Nanobody substitutions at the oncomodulin interface

The target is oncomodulin: MSITDILSADDIAAALQECQDPDTFEPQKFFQTSGLSKMSASQLKDIFQFIDNDQSGYLDEDELKYFLQRFQSDARELTESETKSLMDAADNDGDGKIGADEFQEMVHS

The starting nanobody, numbered sequentially along its chain, is: EVQLVESGGGLVQPGRSLTLSCAASGFTPRDDTMGWYRQAPGKQRELVAAILGTITKYADSVKGRFTISRDNAKNSIYLQMNSLRPEDTALYYCAALQVRYRARDTYWGQGTQVTVSS

Backbone model:
């Protein structure tokens, strides 16, 4: 059983292919290709709880480098540059943490 | 320890309905992906329906006939199977995906047999 039993396996594979090389991850393009951008705010908050493994209510920079691995276990780590870019795109209050509301706002931005 | 126990299988006539239940222990299904799979003789196990929070997904062959639901108070998921057909005959498995930091574990129940025959 995998997250692709909930999400489109073809869309996830396409999104990962587009950013398979280091420093090619673009958050908004990934959200669009994966189909996440079409989900409701409530659904995205459910996806966030799936991504937030330790149930802290937040993702930090250390967790973000494994972002792609949440969708496919053998996916690459994000580079430091990509991790910072993703954090900057979502972290509206500058506290170094991404909550469920910030995640859904980033996906729909 | 995660345990999944299915119930509700049986022999029914085509066109009838059946409800499968899966009781989970050892984790809270609200925060994890759960679902139903089935395996007919000589075939590979296939996804029937899955649920994560409010998100549901169905195999094309069961859309409009089957409904997955979750009751967090009972730590359970259900599969309402309407308009059953002989091709729905299979061993039905409950499954749960537990996602932890850098680890993913899938747990399976023992299965409950559904037989649709006139």
């Amino acid at each position: 059983m995998s997250i692709t039993d909930i999400l489109s396996a073809d869309d996830i594979a396409a999104a990962l292919q587009e950013c398979q090389d280091p420093d090619t991850f673009e958050p908004q393009k990934f959200f669009q290709t994966s189909g996440l951008s079409k989900m409701s705010a409530s659904q995205l908050k459910d996806i966030f709880q799936f991504i937030d493994n330790d149930q802290s209510g937040y993702l930090d920079e250390d967790e973000l480098k494994y972002f792609l691995q949440r969708f496919q276990s053998d996916a690459r780590e994000l580079t430091e540059s990509e991790t910072k870019s993703l954090m900057d795109a979502a972290d509206n209050d500058g506290d170094g943490k991404i909550g469920a509301d910030e995640f859904q706002e980033m996906v729909h931005s | 320890e995660v345990q999944l126990v299915e119930s509700g299988g049986g022999l029914v006539q085509p066109g009838r309905s059946l409800t499968l239940s899966c009781a989970a222990s050892g984790f809270t299904p609200r925060d994890d992906t759960m679902g139903w799979y089935r395996q007919a003789p000589g075939k590979q196990r296939e996804l029937v329906a899955a649920i994560l929070g409010t998100i549901t997904k169905y195999a094309d062959s069961v859309k409009g006939r089957f409904t997955i639901s979750r009751d967090n108070a009972k730590n359970s998921i259900y599969l309402q199977m309407n308009s059953l057909r002989p091709e729905d005959t299979a061993l039905y498995y409950c499954a749960a995906l537990q996602v932890r930091y850098r680890a993913r574990d899938t747990y399976w129940g023992q299965g409950t047999q559904v037989t649709v025959s006139s």

All structures and outcomes here are computed predictions, plausible but not checked by measurement.

What happens on changing the binder's glycine 53 to asparagine? Gly53, in CDR2, only grazes the target's Asp46. The design is predicted to bind worse than the start and is set aside. It cannot be placed reliably on the target, so the cause is unclear, though the loop may need glycine's flexibility.

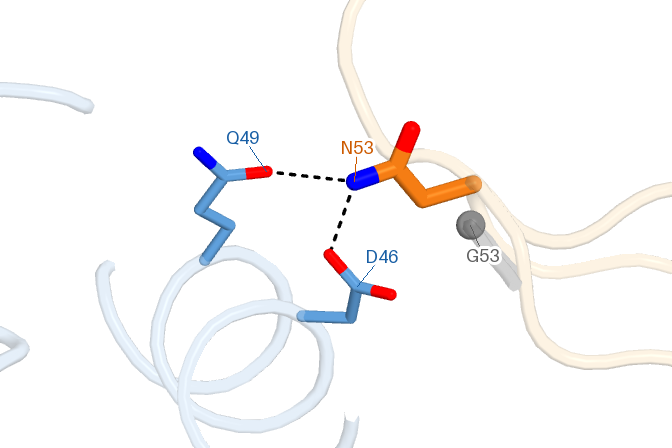
Glycine 53 to asparagine, with the old residue in gray, the new one in orange and the target's Asp46 and Gln49 in blue. Dashes in these pictures mark polar contacts in a single prediction; only those that persist from model to model count as bonds in the text.

What about leucine 52 to glycine with threonine 54 to glutamate? In CDR2, Leu52 rests against the target's Ile6 and Phe50, while Thr54 hydrogen-bonds to its Asp46. The predicted effect is negative, and the start remains the best design so far. No dependable pose emerges; losing a nonpolar side chain and putting an acid beside Asp46 could each be costly.

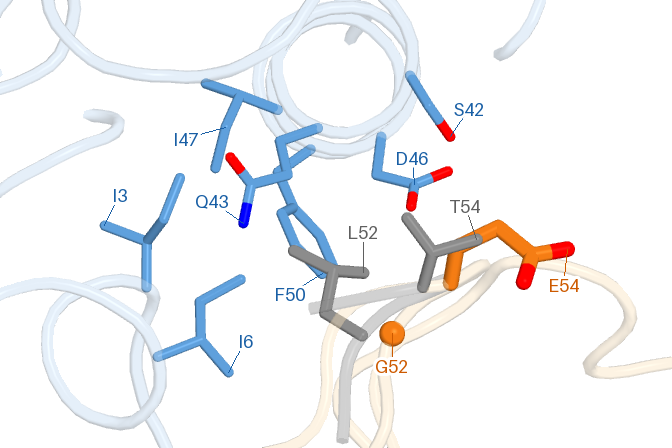
Leucine 52 to glycine and threonine 54 to glutamate, near the target's Ile6, Asp46 and Phe50.

How does aspartate 31 to arginine fare? Asp31, in CDR1, just brushes the target's Gln49. This design is predicted to bind better and becomes the best so far. Arg31 lies against the target's Gln49 and Gln55, and forms a salt bridge with Asp52 and a hydrogen bond to its backbone. A long, positive side chain probably suits this acidic loop, outweighing a lost contact between the binder's Tyr37 and the target's Met1.

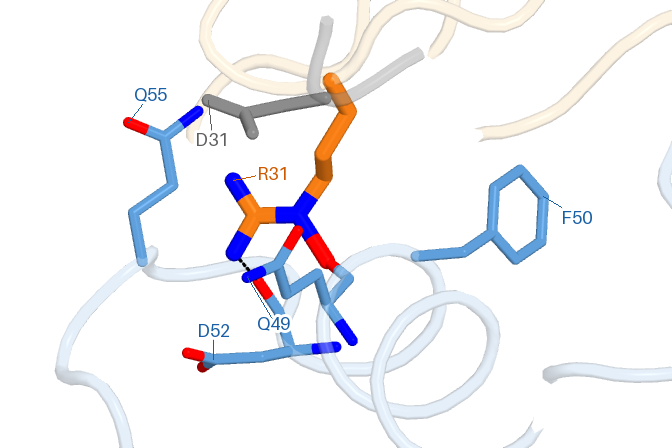
Aspartate 31 to arginine, with the target's Gln49, Asp52 and Gln55.

With Arg31 carried forward, what comes of leucine 52 to phenylalanine plus lysine 57 to valine? Leu52 meets the target's Ile6 and Phe50. Lys57, also in CDR2, touches Ile6 and hydrogen-bonds to the target's backbone at Thr4 and Leu7. Predicted binding is far worse, and the pair is dropped. The pose is uncertain, but valine's side chain cannot make those bonds, and phenylalanine may be too bulky.

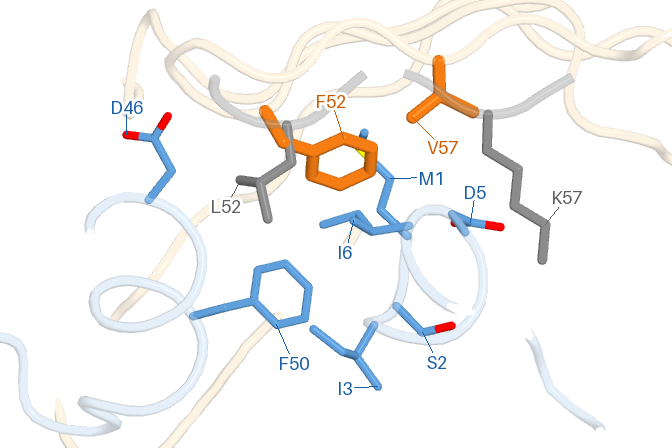
Leucine 52 to phenylalanine and lysine 57 to valine, near the target's Asp5, Ile6 and Phe50.

What if leucine 52 to isoleucine is paired with alanine 95 to glycine? Leu52 sits against the target's Ile6 and Phe50, and Ala95 in CDR3 grazes its Met1. The predicted effect is strongly negative, so neither is kept. With no reliable pose, contacts cannot explain it; isoleucine's different branching or a looser base for CDR3 might contribute.

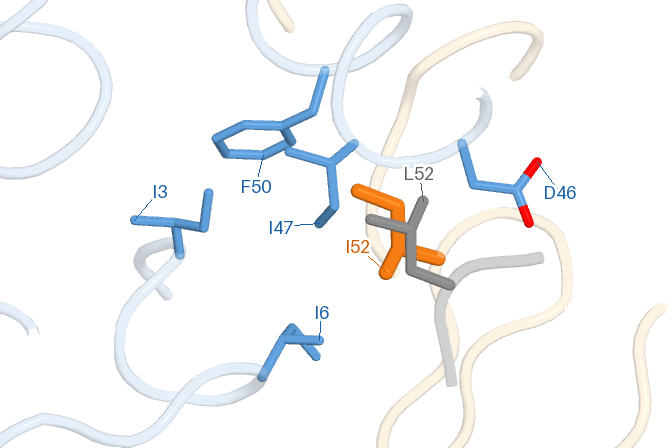
Leucine 52 to isoleucine, among the target's Ile6, Ile47 and Phe50.

What do arginine 30 to glutamine and arginine 100 to leucine do together? Arg30 in CDR1 has no lasting contact with the target, and Arg100 in CDR3 only skims the target's Asn53. Predicted binding is about the same, and both arginines stay. Gln30 likewise finds no steady partner and Leu100 still skims Asn53, while the binder's Tyr37 regains the target's Met1. Neither charge appears important here.

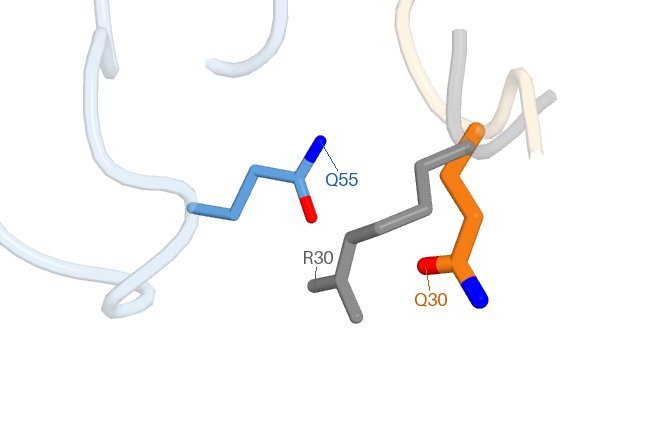
Arginine 30 to glutamine, with the target's Gln55.

How about leucine 97 to valine and arginine 104 to glycine, both in CDR3? Leu97 contacts the target's Met1 and Phe50. Arg104 leans on Phe50 and hydrogen-bonds to its backbone and to the target's Asn53, though it sits near the target's like-charged Arg70. The design is predicted to bind far worse and is discarded. Its placement is unresolved; valine may not reach far enough, and glycine leaves nothing to cover Phe50.

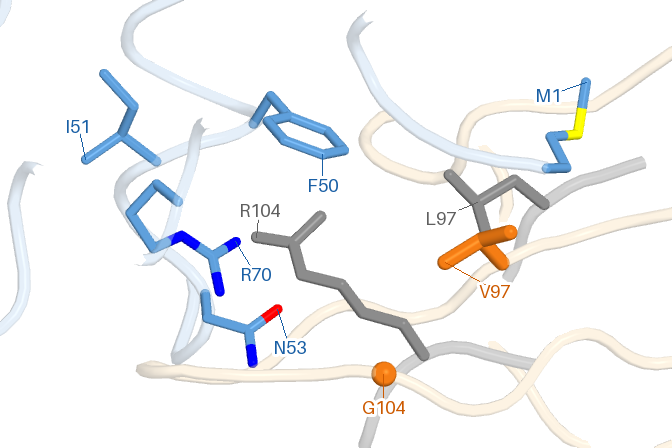
Leucine 97 to valine and arginine 104 to glycine, near the target's Met1, Phe50, Asn53 and Arg70.

What follows from alanine 95 to leucine with leucine 97 to lysine? Ala95 lightly touches the target's Met1, and Leu97 lies against both Met1 and Phe50. The predicted effect is large and negative, and neither substitution is retained. No trustworthy pose results, but lysine would bring a charge to a nonpolar surface, and Leu95 may crowd its neighbors.

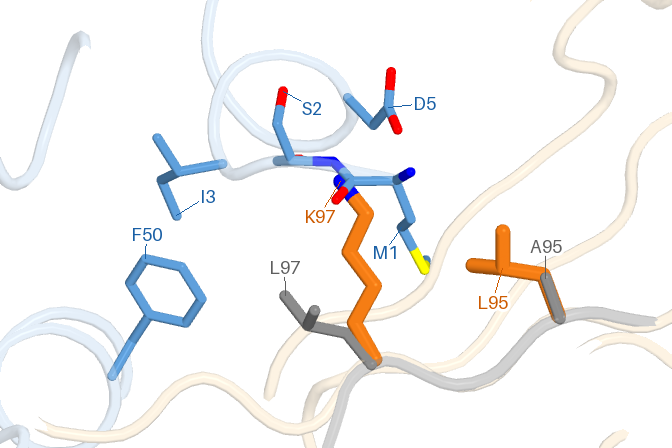
Alanine 95 to leucine and leucine 97 to lysine, laid onto the earlier design's pose beside the target's Met1 and Phe50.

What does isoleucine 55 to alanine do alone? Ile55, in CDR2, nestles among the target's Ile6, Met39, Gln43 and Ile47. The design is predicted to bind far worse, so Ile55 stays. The complex cannot be modelled with confidence, but alanine would probably leave this largely nonpolar patch uncovered while offering nothing in exchange.

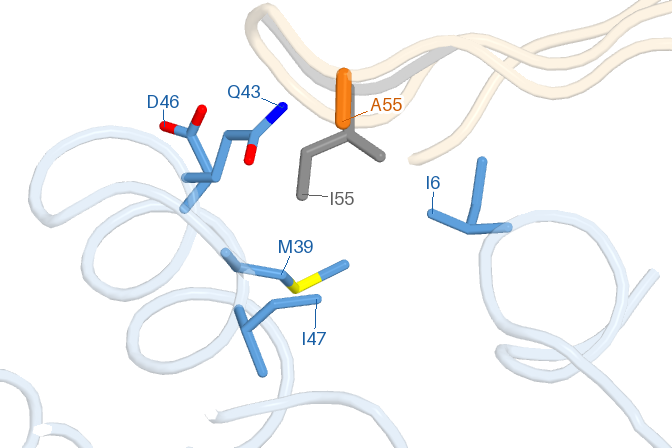
Isoleucine 55 to alanine, laid onto the earlier design's pose with the target's Ile6, Met39, Gln43 and Ile47.

And isoleucine 51 to leucine with leucine 52 to isoleucine? In CDR2, Ile51 just reaches the target's Ile6, while Leu52 presses on Ile6 and Phe50. Predicted binding is far worse, with no settled pose, and the swap is dropped. Both designs containing Ile52 fare badly, suggesting that shape matters here as well as hydrophobicity, though neither isolates that substitution.

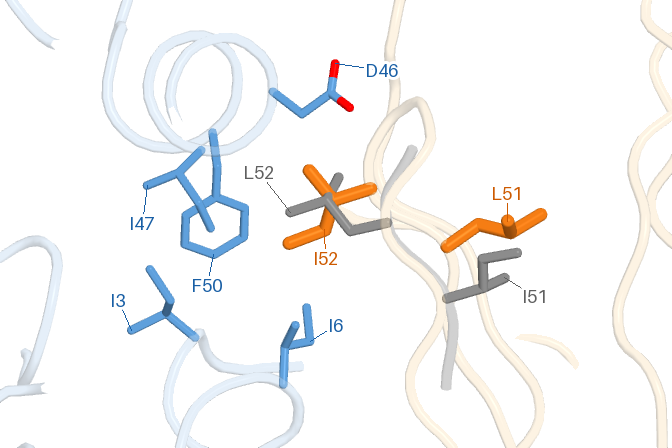
Isoleucine 51 to leucine and leucine 52 to isoleucine, near the target's Ile6 and Phe50.

What is the effect of isoleucine 55 to threonine with arginine 104 to phenylalanine? Ile55 covers the target's Ile6, Met39, Gln43 and Ile47, and Arg104 engages its Phe50 and Asn53, close to Arg70. The predicted effect is roughly neutral, and the best design so far stands. Thr55 keeps the Gln43 contact and hydrogen-bonds to the target's Asp46, Phe104 rests on Phe50 and Arg70, and the binder's Tyr101 meets Asn53. New polar bonds or relief of charge repulsion may offset the lost packing.

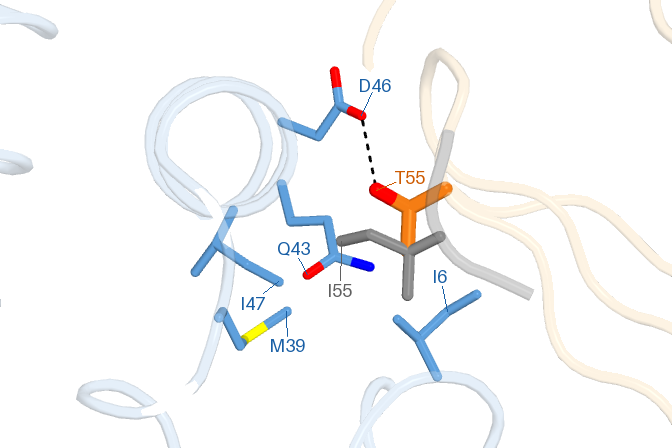
Isoleucine 55 to threonine, with the target's Ile6, Gln43 and Asp46.

How do threonine 33 to isoleucine and lysine 57 to arginine fare? Thr33, in CDR1, touches the target's Met1 and Ile6, while Lys57 contacts Ile6 and bonds to the target's backbone at Thr4 and Leu7. The predicted effect is positive, and both join Arg31 in the best design so far. Ile33 adds the target's Ile3 and Phe50, Arg57 keeps lysine's contacts, and the binder's Tyr37 returns to Met1. Fuller nonpolar packing is a plausible reason, though the credit cannot be divided.

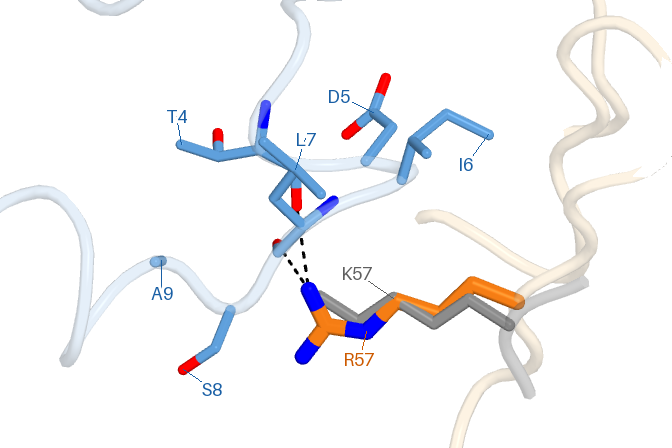
Lysine 57 to arginine, beside the target's Thr4, Ile6 and Leu7.

What about alanine 103 to glycine with threonine 106 to glutamate, in CDR3? Ala103 has no stable target contact; Thr106 touches the target's Met1 and hydrogen-bonds to its backbone. This design is predicted to bind far better, and both substitutions are carried forward. Glu106 keeps the same contacts and Gly103 grazes the target's Arg70. The binder's Tyr37 gains packing against the target's Asp5, and Leu52 against its Asp46 and Ile47, while Ile33 leaves Met1. These shifts hardly explain so large a gain; glutamate may favor the target's positive amino terminus, or glycine may let the loop settle.

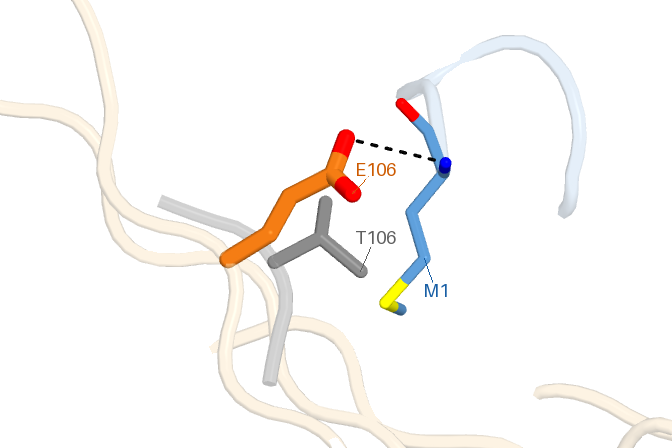
Threonine 106 to glutamate, with the target's Met1.

What comes of changing isoleucine 33 to proline? Ile33 now lies against the target's Ile3, Ile6 and Phe50. The predicted effect is strongly negative, so isoleucine remains. Pro33 trades Ile3 for the target's Met1. The binder's Arg31 loses its salt bridge, and its Ala50 and Leu52 lose the target's Asp5 and Asp46, respectively. Proline's rigid backbone may distort CDR1 and shift the wider interface.

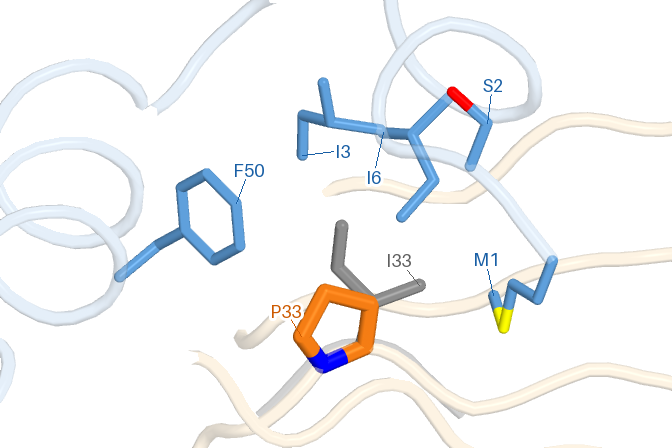
Isoleucine 33 to proline, among the target's Met1, Ile3, Ile6 and Phe50.

How does glycine 35 to aspartate turn out? Gly35, in CDR1, makes only glancing contact with the target's Met1. Predicted binding is essentially unchanged, and glycine is kept. Asp35 touches the target's Met1 and Asp5, but the binder's Tyr37 loses its hydrogen bond and packing with Asp5. That loss and the neighboring negative charges may cancel the added contact.

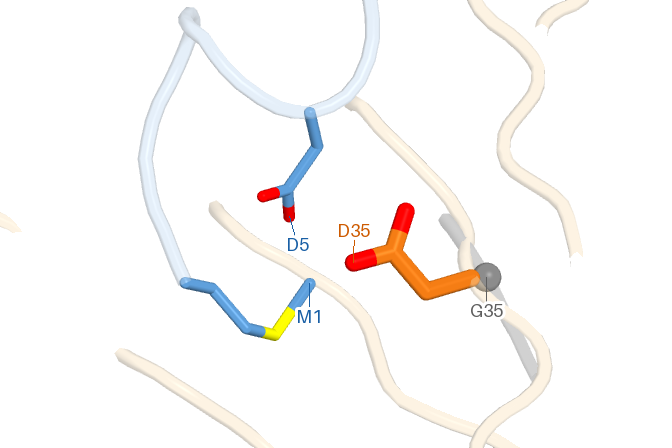
Glycine 35 to aspartate, beside the target's Met1 and Asp5.

What if isoleucine 33 to leucine accompanies valine 99 to tyrosine? Ile33 contacts the target's Ile3, Ile6 and Phe50, and Val99 in CDR3 meets its Phe50, Asn53 and Arg70. The design is predicted to bind worse and is not kept. Leu33 exchanges Ile3 for the target's Met1, Tyr99 gives up Asn53 but bonds to Arg70's backbone, and the binder's Leu52 loses the target's Asp46. As with proline, losing Ile3 may matter, although tyrosine could also be responsible.

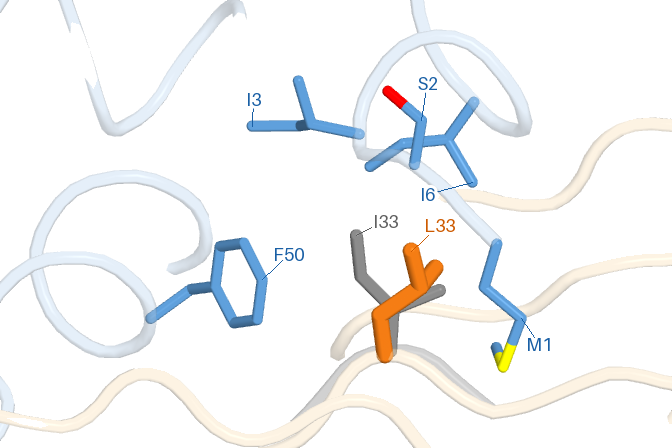
Isoleucine 33 to leucine, among the target's Met1, Ile3, Ile6 and Phe50.

What do arginine 31 to histidine and leucine 97 to tyrosine bring? Arg31 touches the target's Gln49 and Gln55, bonds to the backbone of Gln49 and Asp52, and forms the Asp52 salt bridge. Leu97 meets the target's Met1, Ser2 and Phe50. The predicted effect is negative, and the pair is set aside. His31 keeps both glutamines but loses Asp52, while Tyr97 retains leucine's partners. Met1 gains contact with the binder's Ile33 and loses it with Trp108. The missing salt bridge is a likely cost, but tyrosine's bulk may contribute.

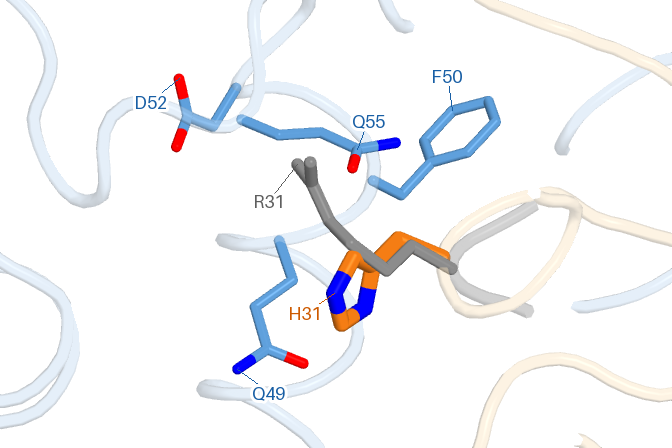
Arginine 31 to histidine, with the target's Gln49, Asp52 and Gln55.

The best design overall combines aspartate 31 to arginine, threonine 33 to isoleucine, lysine 57 to arginine, alanine 103 to glycine and threonine 106 to glutamate. It is predicted to bind far better than the start, with a confidently modelled interface.

Its sequence is: EVQLVESGGGLVQPGRSLTLSCAASGFTPRRDIMGWYRQAPGKQRELVAAILGTITRYADSVKGRFTISRDNAKNSIYLQMNSLRPEDTALYYCAALQVRYRGRDEYWGQGTQVTVSS

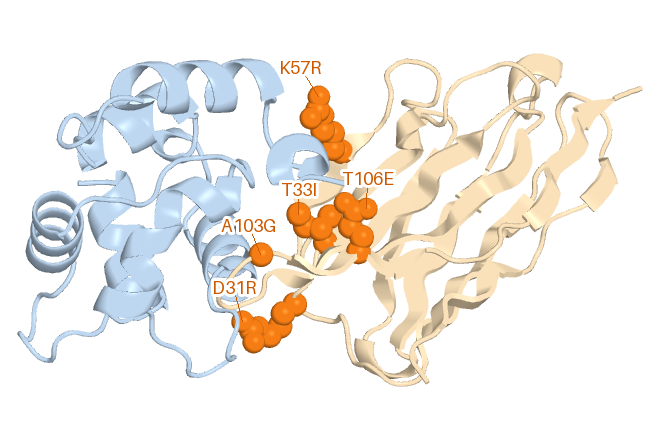
The whole final complex, with the target in pale blue, the binder in pale orange and side chains that differ from the start as orange spheres.

What, then, does oncomodulin want from a binder? The predictions favor closely fitted aliphatic side chains, the binder's Ile33, Leu52, Ile55 and Leu97, over the nonpolar surface around the target's Met1, Ile3, Ile6, Ile47 and Phe50. Around that core they favor polar partners: Arg31 for the target's Asp52, Thr54 for its Asp46, Tyr37 for its Asp5, and a long hydrogen-bond donor at position 57 for its backbone at Thr4 and Leu7. Arg31 is the only gain traced to a single substitution; Ile33 with Arg57, and Gly103 with Glu106, are favored as pairs.

The predictions disfavor proline at binder position 33, asparagine at 53 and alanine at 55. Every design replacing Leu52 or Leu97 is also predicted to bind worse, though always alongside another substitution, so both leucines are best left in place. Binder positions 30, 35 and 100 appear more tolerant.